The target was the phosphate transport regulator of Dialister micraerophilus.

Target sequence: MGNKKEKFYEQLCEITASCENEINLLQKVFEGNLNVFDAFAPISETKQNINILMPKINRRAIKICKISDEGFLVYRLVDKIYTASVLIDEIFLQIQTFPQEECPRNLEVVLNLIRCSFGELVKILQYTENIDDSYMKAEARIRKIFEYKKRGDACYSDLLKSLYTMEDRTLYVIRWKEIIEKLKNILDECIESAIILRTLL

Starting minibinder sequence: DDDDDDDEEDDELIMLLFQRYLKLDKANPDSVEDVYDEIKAEVEAMLKNAGKKSSKAKLLKKFLKFIKKFYKEILAEIEEEEEESN

Predicted structure:
């Protein structure tokens, strides 16, 4: 039980931390502090590393879980974090096709909330072998993720309202609405992961 | 260990079953019944070809019970969402 669970959570934590780093790169791109094409190599390398780890994580999840209610929660957790990683990759590929234009104002607020959510998830995953000593800390971090989700939903609503007031900018609105929706979906995966972790604790 | 899994040949079957679970979990409300029926038929066909007291048959029966329970939960959630919209 201990070594199989410890290795599983260590590998899942590695993927989650990789998502945090990719969001940080994306944030630098949106801030104008990194050329999107210079981010391509590290994003691609991270994607390859995740694809190598996923079969290993899935095999470990099977050995922990079998066919059980707890097992399906563990497997959903893996799927949620992987889905978040795929959404980040899709955003990056999409923005490479955009014309040179500034991103919508306050988009970086949502990115920061997502980055912070992954950071909290990383710390929660590090507690899982010693939860008896860290239960209060884990609960506190899950509550932070709920707050980030609430703030993210409000920011998403404000961003959509702002986009829809832009007359004669239809292609700009379409492109950035797609990105903002994917960012909201990433935040949704983070909150769903936190809910699963709370149930497993 | 009350659920220690020492049988590696079951691992591939369990992975396939998890993929079917995820397909149902992601199904649109319009298609969820068709997806469930497809999964049920596929798993029942596998069960028919398995030895009756094999570890494979045990896993498939366990999965059928789980996926039926899960399908009912999805239907209840869809009805709840429709009532909230009205």
């Amino acid at each position: 039980m201990g070594n199989k669970k410890e290795k599983f959570y260590e590998q899942l934590c590695e993927i989650t931390a990789s998502c945090e780093n990719e969001i940080n790169l994306l944030q630098k791109v949106f801030e104008g502090n990194l050329n999107v094409f210079d981010a391509f190599a590290p994003i691609s390398e991270t994607k390859q590393n995740i694809n190598i780890l996923m079969p290993k994580i899935n095999r470990r999840a099977i050995k922990i879980c079998k066919i059980s209610d707890e097992g399906f929660l563990v497997y959903r957790l893996v799927d949620k974090i992987y889905t978040a990683s795929v959404l980040i990759d899709e955003i990056f590929l999409q923005i490479q096709t955009f014309p040179q234009e500034e991103c919508p104002r306050n988009l970086e607020v949502v990115l920061n909330l997502i980055r912070c959510s992954f950071g909290e998830l990383v710390k929660i995953l590090q507690y899982t072998e010693n939860i008896d000593d860290s239960y209060m800390k884990a609960e506190a971090r899950i509550r932070k993720i709920f707050e980030y989700k609430k703030r993210g939903d409000a920011c998403y609503s404000d961003l959509l309202k702002s986009l829809y007031t832009m007359e004669d900018r239809t292609l700009y609105v379409i492109r950035w609405k797609e990105i903002i929706e994917k960012l909201k979906n990433i935040l949704d995966e983070c909150i769903e992961s936190a809910i699963i972790l709370r149930t497993l604790l | 260990d009350d659920d220690d899994d020492d049988d590696e040949e079951d691992d591939e079957l369990i992975m396939l079953l998890f993929q079917r679970y995820l397909k149902l979990d992601k199904a649109n409300p319009d298609s969820v019944e068709d997806v469930y029926d497809e999964i049920k038929a596929e798993v029942e066909a596998m069960l028919k070809n398995a030895g009756k007291k094999s570890s494979k048959a045990k896993l498939l029966k366990k999965f059928l019970k789980f996926i039926k329970k899960f399908y009912k939960e999805i239907l209840a959630e869809i009805e709840e969402e429709e009532e909230e919209s009205n």

All structures and outcomes were computed rather than measured, with each effect judged from a predicted interface.

## Mutant 1: D5E

The starting design served as the first reference. D5E lengthened the binder's Asp5, a helix 1 residue with no steady hold on the target. The ranking was essentially unchanged, and the mutation was dropped. Glu5 found no partner either, which probably explained the indifference.

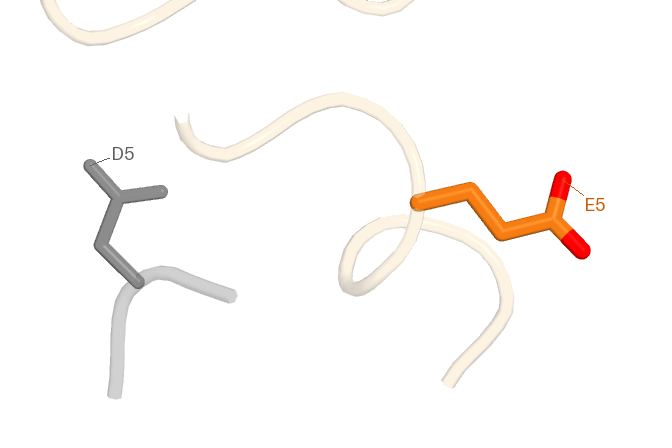
D5E is shown with the old binder laid onto the new pose, the old side chain gray and the new orange; target residues, blue in other close-ups, are too distant to appear. Here and below, any dashes link polar atoms that lie close in one sampled model; the description keeps to bonds found in a majority of the models.

## Mutant 2: M15L and Q19A

M15L replaced a methionine resting against target Ile62, and Q19A shortened a glutamine with no lasting target contact. This mutant ranked about level with the reference, which stayed. Leu15 still met Ile62 and Ala19 remained free, suggesting that either hydrophobic side chain could serve at position 15.

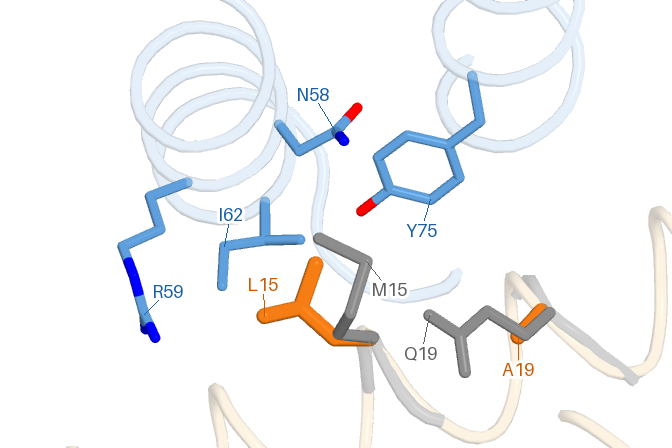
M15L and Q19A are shown with target Asn58, Arg59, Ile62 and Tyr75.

## Mutant 3: K26N

The binder's Lys26 formed a salt bridge with target Asp79, and K26N substituted a shorter, neutral amide. The mutant was expected to be a weaker binder and was discarded. Its position on the target could not be predicted reliably, perhaps because the charge pair had helped anchor helix 1.

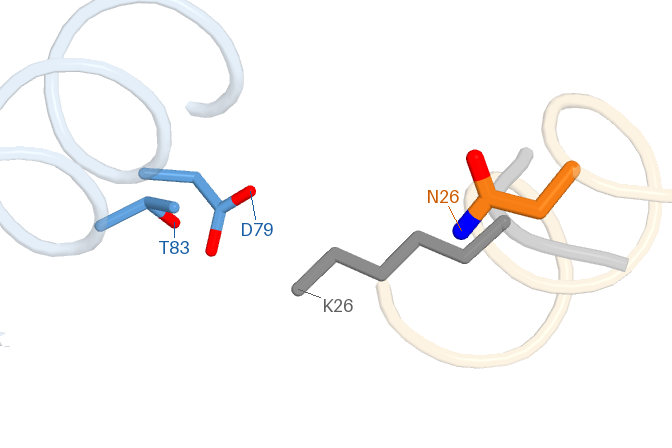
K26N is shown near target Asp79 and Thr83.

## Mutant 4: D5T and L22F

D5T changed the unengaged Asp5, while L22F enlarged a leucine lying against target Tyr75 and Asp79. The pair ranked lower and was not kept. No dependable arrangement of the complex emerged. Crowding by the rigid phenyl ring was a plausible cause, although neither mutation was tested alone.

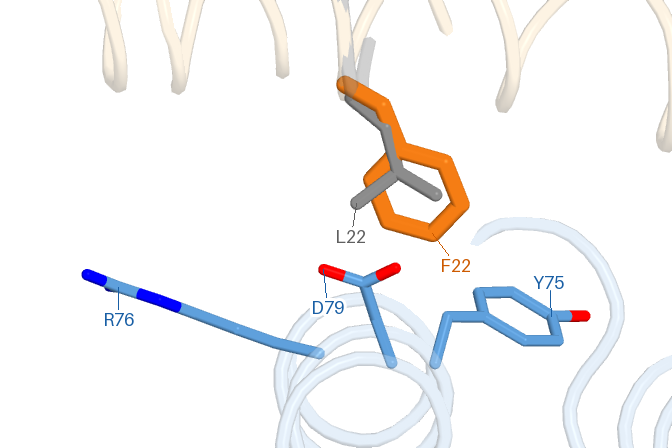
L22F is shown beside target Tyr75, Arg76 and Asp79.

## Mutant 5: F18E and L22T

F18E replaced a ring that touched target Ile62, Phe72 and Tyr75, and L22T replaced the leucine on target Tyr75 and Asp79. A far weaker binder was predicted, so the reference stood. The placement was too uncertain to assign contacts. Burying a carboxylate among hydrophobic groups, losing the leucine's packing, or both could have been responsible.

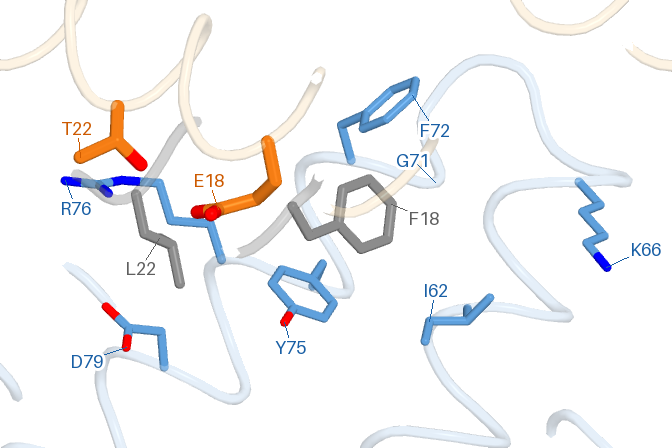
F18E and L22T are shown with target residues including Ile62, Phe72, Tyr75 and Asp79.

## Mutant 6: F18S

F18S put a small, neutral serine where the binder's Phe18 had met target Ile62, Phe72 and Tyr75. The mutant ranked higher and became the reference. Ser18 touched only Tyr75, while the binder's Leu22 gained a contact with target Arg76. The site may have welcomed an uncharged hydroxyl, or the helix may have settled more comfortably.

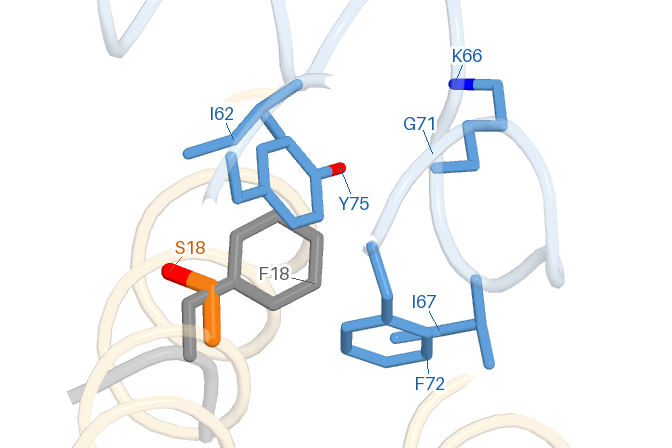
F18S is shown with target residues including Ile62, Phe72 and Tyr75.

## Mutant 7: D11A and E12R

D11A trimmed an aspartate lying against target Ile62 and Lys63, and E12R reversed the charge of a glutamate without a steady partner. Predicted binding weakened, and both mutations were dropped. Ala11 only grazed target Arg59 and Ile62, and Arg12 stayed unengaged. Lost packing or less negative charge near this basic stretch of the target may have been the cost.

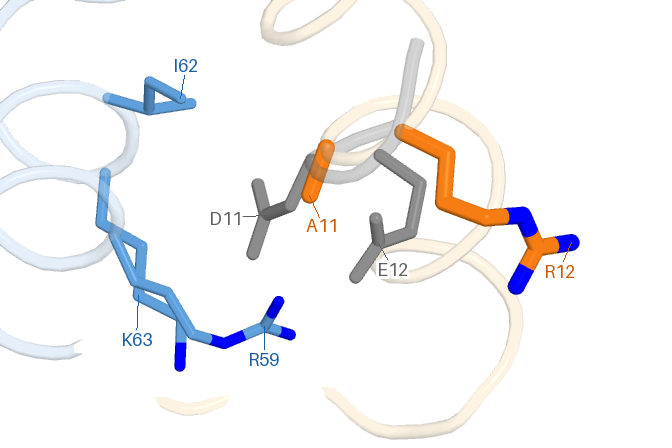
D11A and E12R are shown with target Arg59, Ile62 and Lys63.

## Mutant 8: K65R

In the binder's helix 3, K65R exchanged a lysine lacking steady target contacts for another basic residue. The ranking hardly moved, and lysine was retained. Arg65 found no partner, and a contact between binder Met15 and target Asn58 disappeared, apparently at little cost.

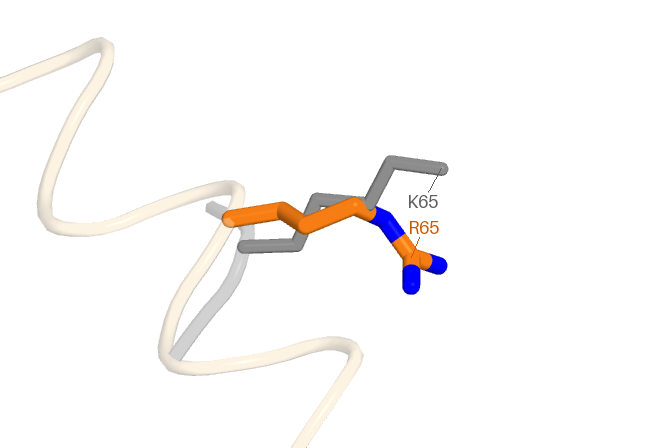
K65R is shown with no target residue near enough to draw.

## Mutant 9: I14V and E77Q

I14V removed one carbon from an isoleucine nestled against target Ile62, Lys66 and Ile67. E77Q neutralized a helix 3 glutamate outside the interface. Expected to be a stronger binder, this mutant became the reference, with Ser18 carried along.

Val14 kept the same partners, and Gln77 had none. Binder Asp11 gained a salt bridge to target Lys63, while binder Leu17 and Tyr21 met target Ile67 and Arg76, respectively. Binder Leu22 left Arg76, and binder Lys69 lost its salt bridge to target Asp69. Valine may have let helix 1 reseat, but a contribution from the charge change could not be excluded.

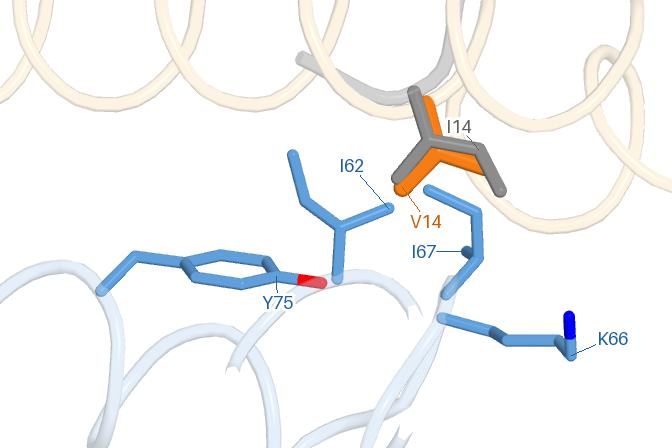
I14V is shown among target Ile62, Lys66, Ile67 and Tyr75.

## Mutant 10: D4E and S18K

D4E lengthened an aspartate that had no stable contact in this reference, and S18K placed a charge where serine touched target Tyr75. The mutant ranked far lower and was rejected. It had no trustworthy predicted placement. Together with mutant 5, this suggested that position 18 tolerated neither charge, though both mutants carried a second mutation.

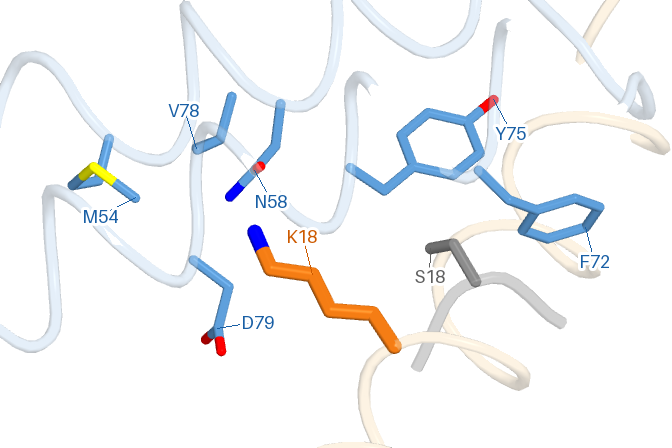
S18K is laid onto the earlier design's pose, near target residues including Phe72, Tyr75 and Asp79.

## Mutant 11: Y21L and K26E

Y21L removed a ring lying against target Phe72 and Arg76, and K26E reversed the charge of the lysine paired with target Asp79. The result was expected to be a much weaker binder and was set aside. The modelled complex was unreliable. Repulsion from Asp79 would fit the earlier K26N result, and lost aromatic packing may have added to it.

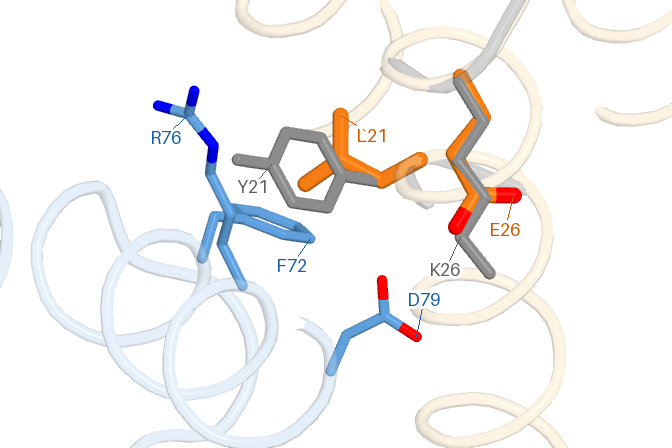
Y21L and K26E are laid onto the earlier design's pose beside target Phe72, Arg76 and Asp79.

## Mutant 12: K65R

K65R was repeated in the newer reference, where the binder's Lys65 still lacked a steady partner. It again ranked about the same and was not adopted. Arg65 remained free, and although binder Leu22 regained target Arg76, that contact seemed to add little here.

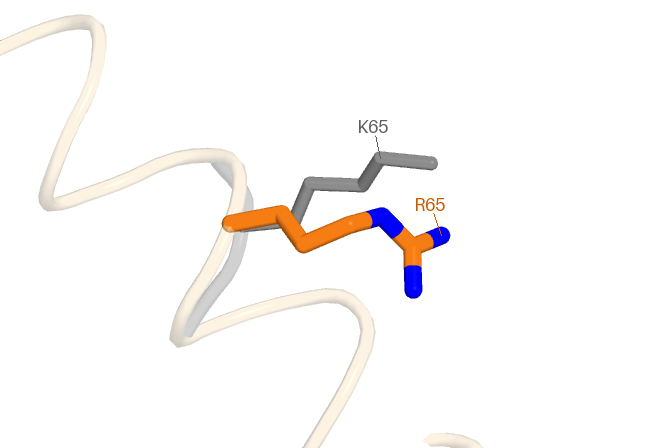
K65R is shown with no target residue in drawing range.

## Mutant 13: S18Y and K62L

S18Y enlarged the serine touching target Tyr75. K62L replaced a helix 3 lysine that lay against target Ile67 and hydrogen-bonded to its backbone. This mutant ranked far higher, and both mutations entered the reference.

Tyr18 contacted target Phe72, Tyr75, Arg76 and Asp79, forming a hydrogen bond with the last. Leu62 lay along target Lys66, Ile67, Ser68 and Asp69. The binder also shifted: its Asp7 made a backbone hydrogen bond with target Lys66, its Asp10 met the same lysine, and its Val14 traded target Ile67 for Cys65. Binder Asp11 lost its bridge to target Lys63, and binder Met15 left target Asn58.

Tyrosine plausibly combined packing that serine could not supply with a hydrogen bond that phenylalanine could not make. Its share of the gain could not be separated from that of Leu62.

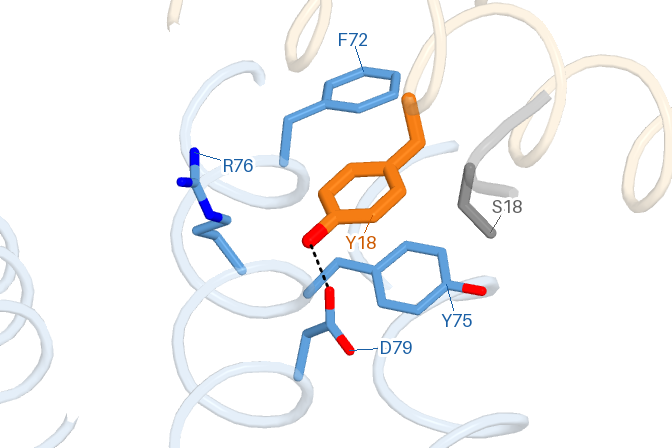
S18Y is shown with target Phe72, Tyr75, Arg76 and Asp79.

## Mutant 14: D6L and L22V

D6L made an unengaged aspartate hydrophobic, and L22V shortened the leucine resting on target Arg76. Much weaker binding was predicted, leaving the reference unchanged. New contacts could not be assigned with confidence. Valine's shorter reach and lower helix propensity offered one explanation, and the loss of negative charge another.

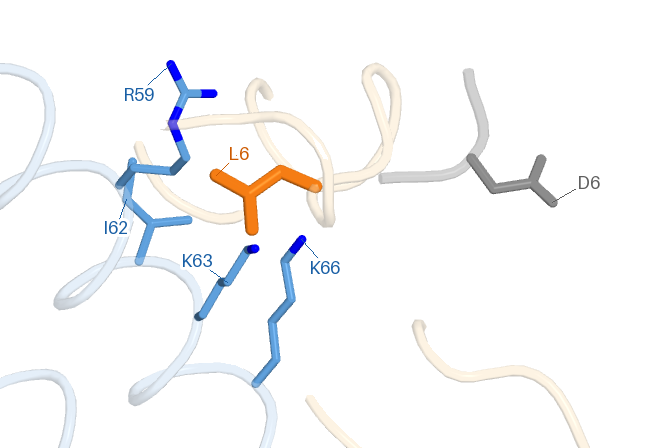
D6L is laid onto the earlier design's pose with target Arg59, Ile62, Lys63 and Lys66.

## Mutant 15: D5E and D10E

D5E and D10E lengthened two binder aspartates, of which only Asp10 touched the target, at Lys66. The mutant ranked alongside the reference and was not kept. Glu5 stayed free and Glu10 merely brushed Lys66. Binder Asp7 lost its hydrogen bond to that lysine while binder Tyr21 gained one to target Arg76, changes that may have cancelled.

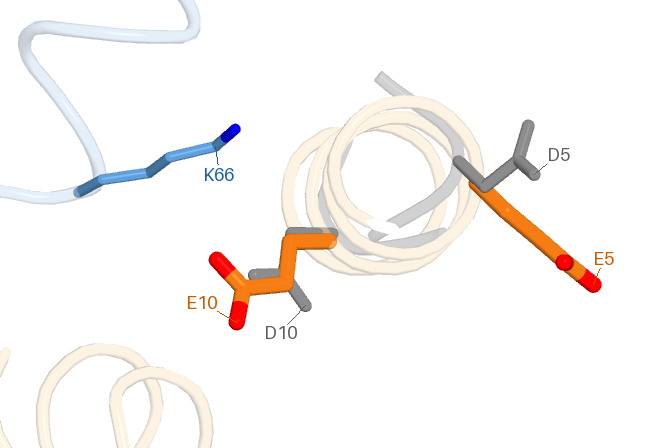
D10E and D5E are shown with target Lys66.

## What the predictions favored

Mutant 13 was the best design overall and ranked far higher than the start, from which it differed by I14V, F18Y, K62L and E77Q.

Final sequence: DDDDDDDEEDDELVMLLYQRYLKLDKANPDSVEDVYDEIKAEVEAMLKNAGKKSSKAKLLKLFLKFIKKFYKEILAQIEEEEEESN

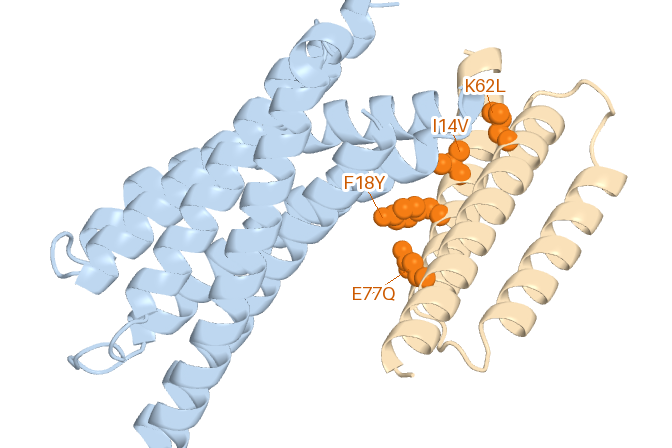
The final complex is shown with the target pale blue, the binder pale orange and side chains differing from the start as orange spheres.

The predictions favored a largely hydrophobic binder face around target Ile62, Phe72 and Tyr75. On helix 1, this meant a compact valine at 14, leucines at 17 and 22, and tyrosines at 18 and 21, with the Tyr18 hydroxyl reaching target Asp79. On helix 3, Leu62 covered target Lys66 through Asp69, while Phe63 and Phe66 met target Phe72. Complementary charges bordered this face, pairing binder Asp11, Asp25 and Lys65 with target Lys66, Arg76 and Asp69, respectively.

The predictions disfavored losing the binder's Lys26, at least while it bridged to target Asp79. They also argued against a charge at binder position 18, leucine at 21, phenylalanine, threonine or valine at 22, and removing the acids at 11 and 12, although those warnings all came from double mutants. Conservative exchanges at binder positions 5, 10, 15 and 65 made little predicted difference.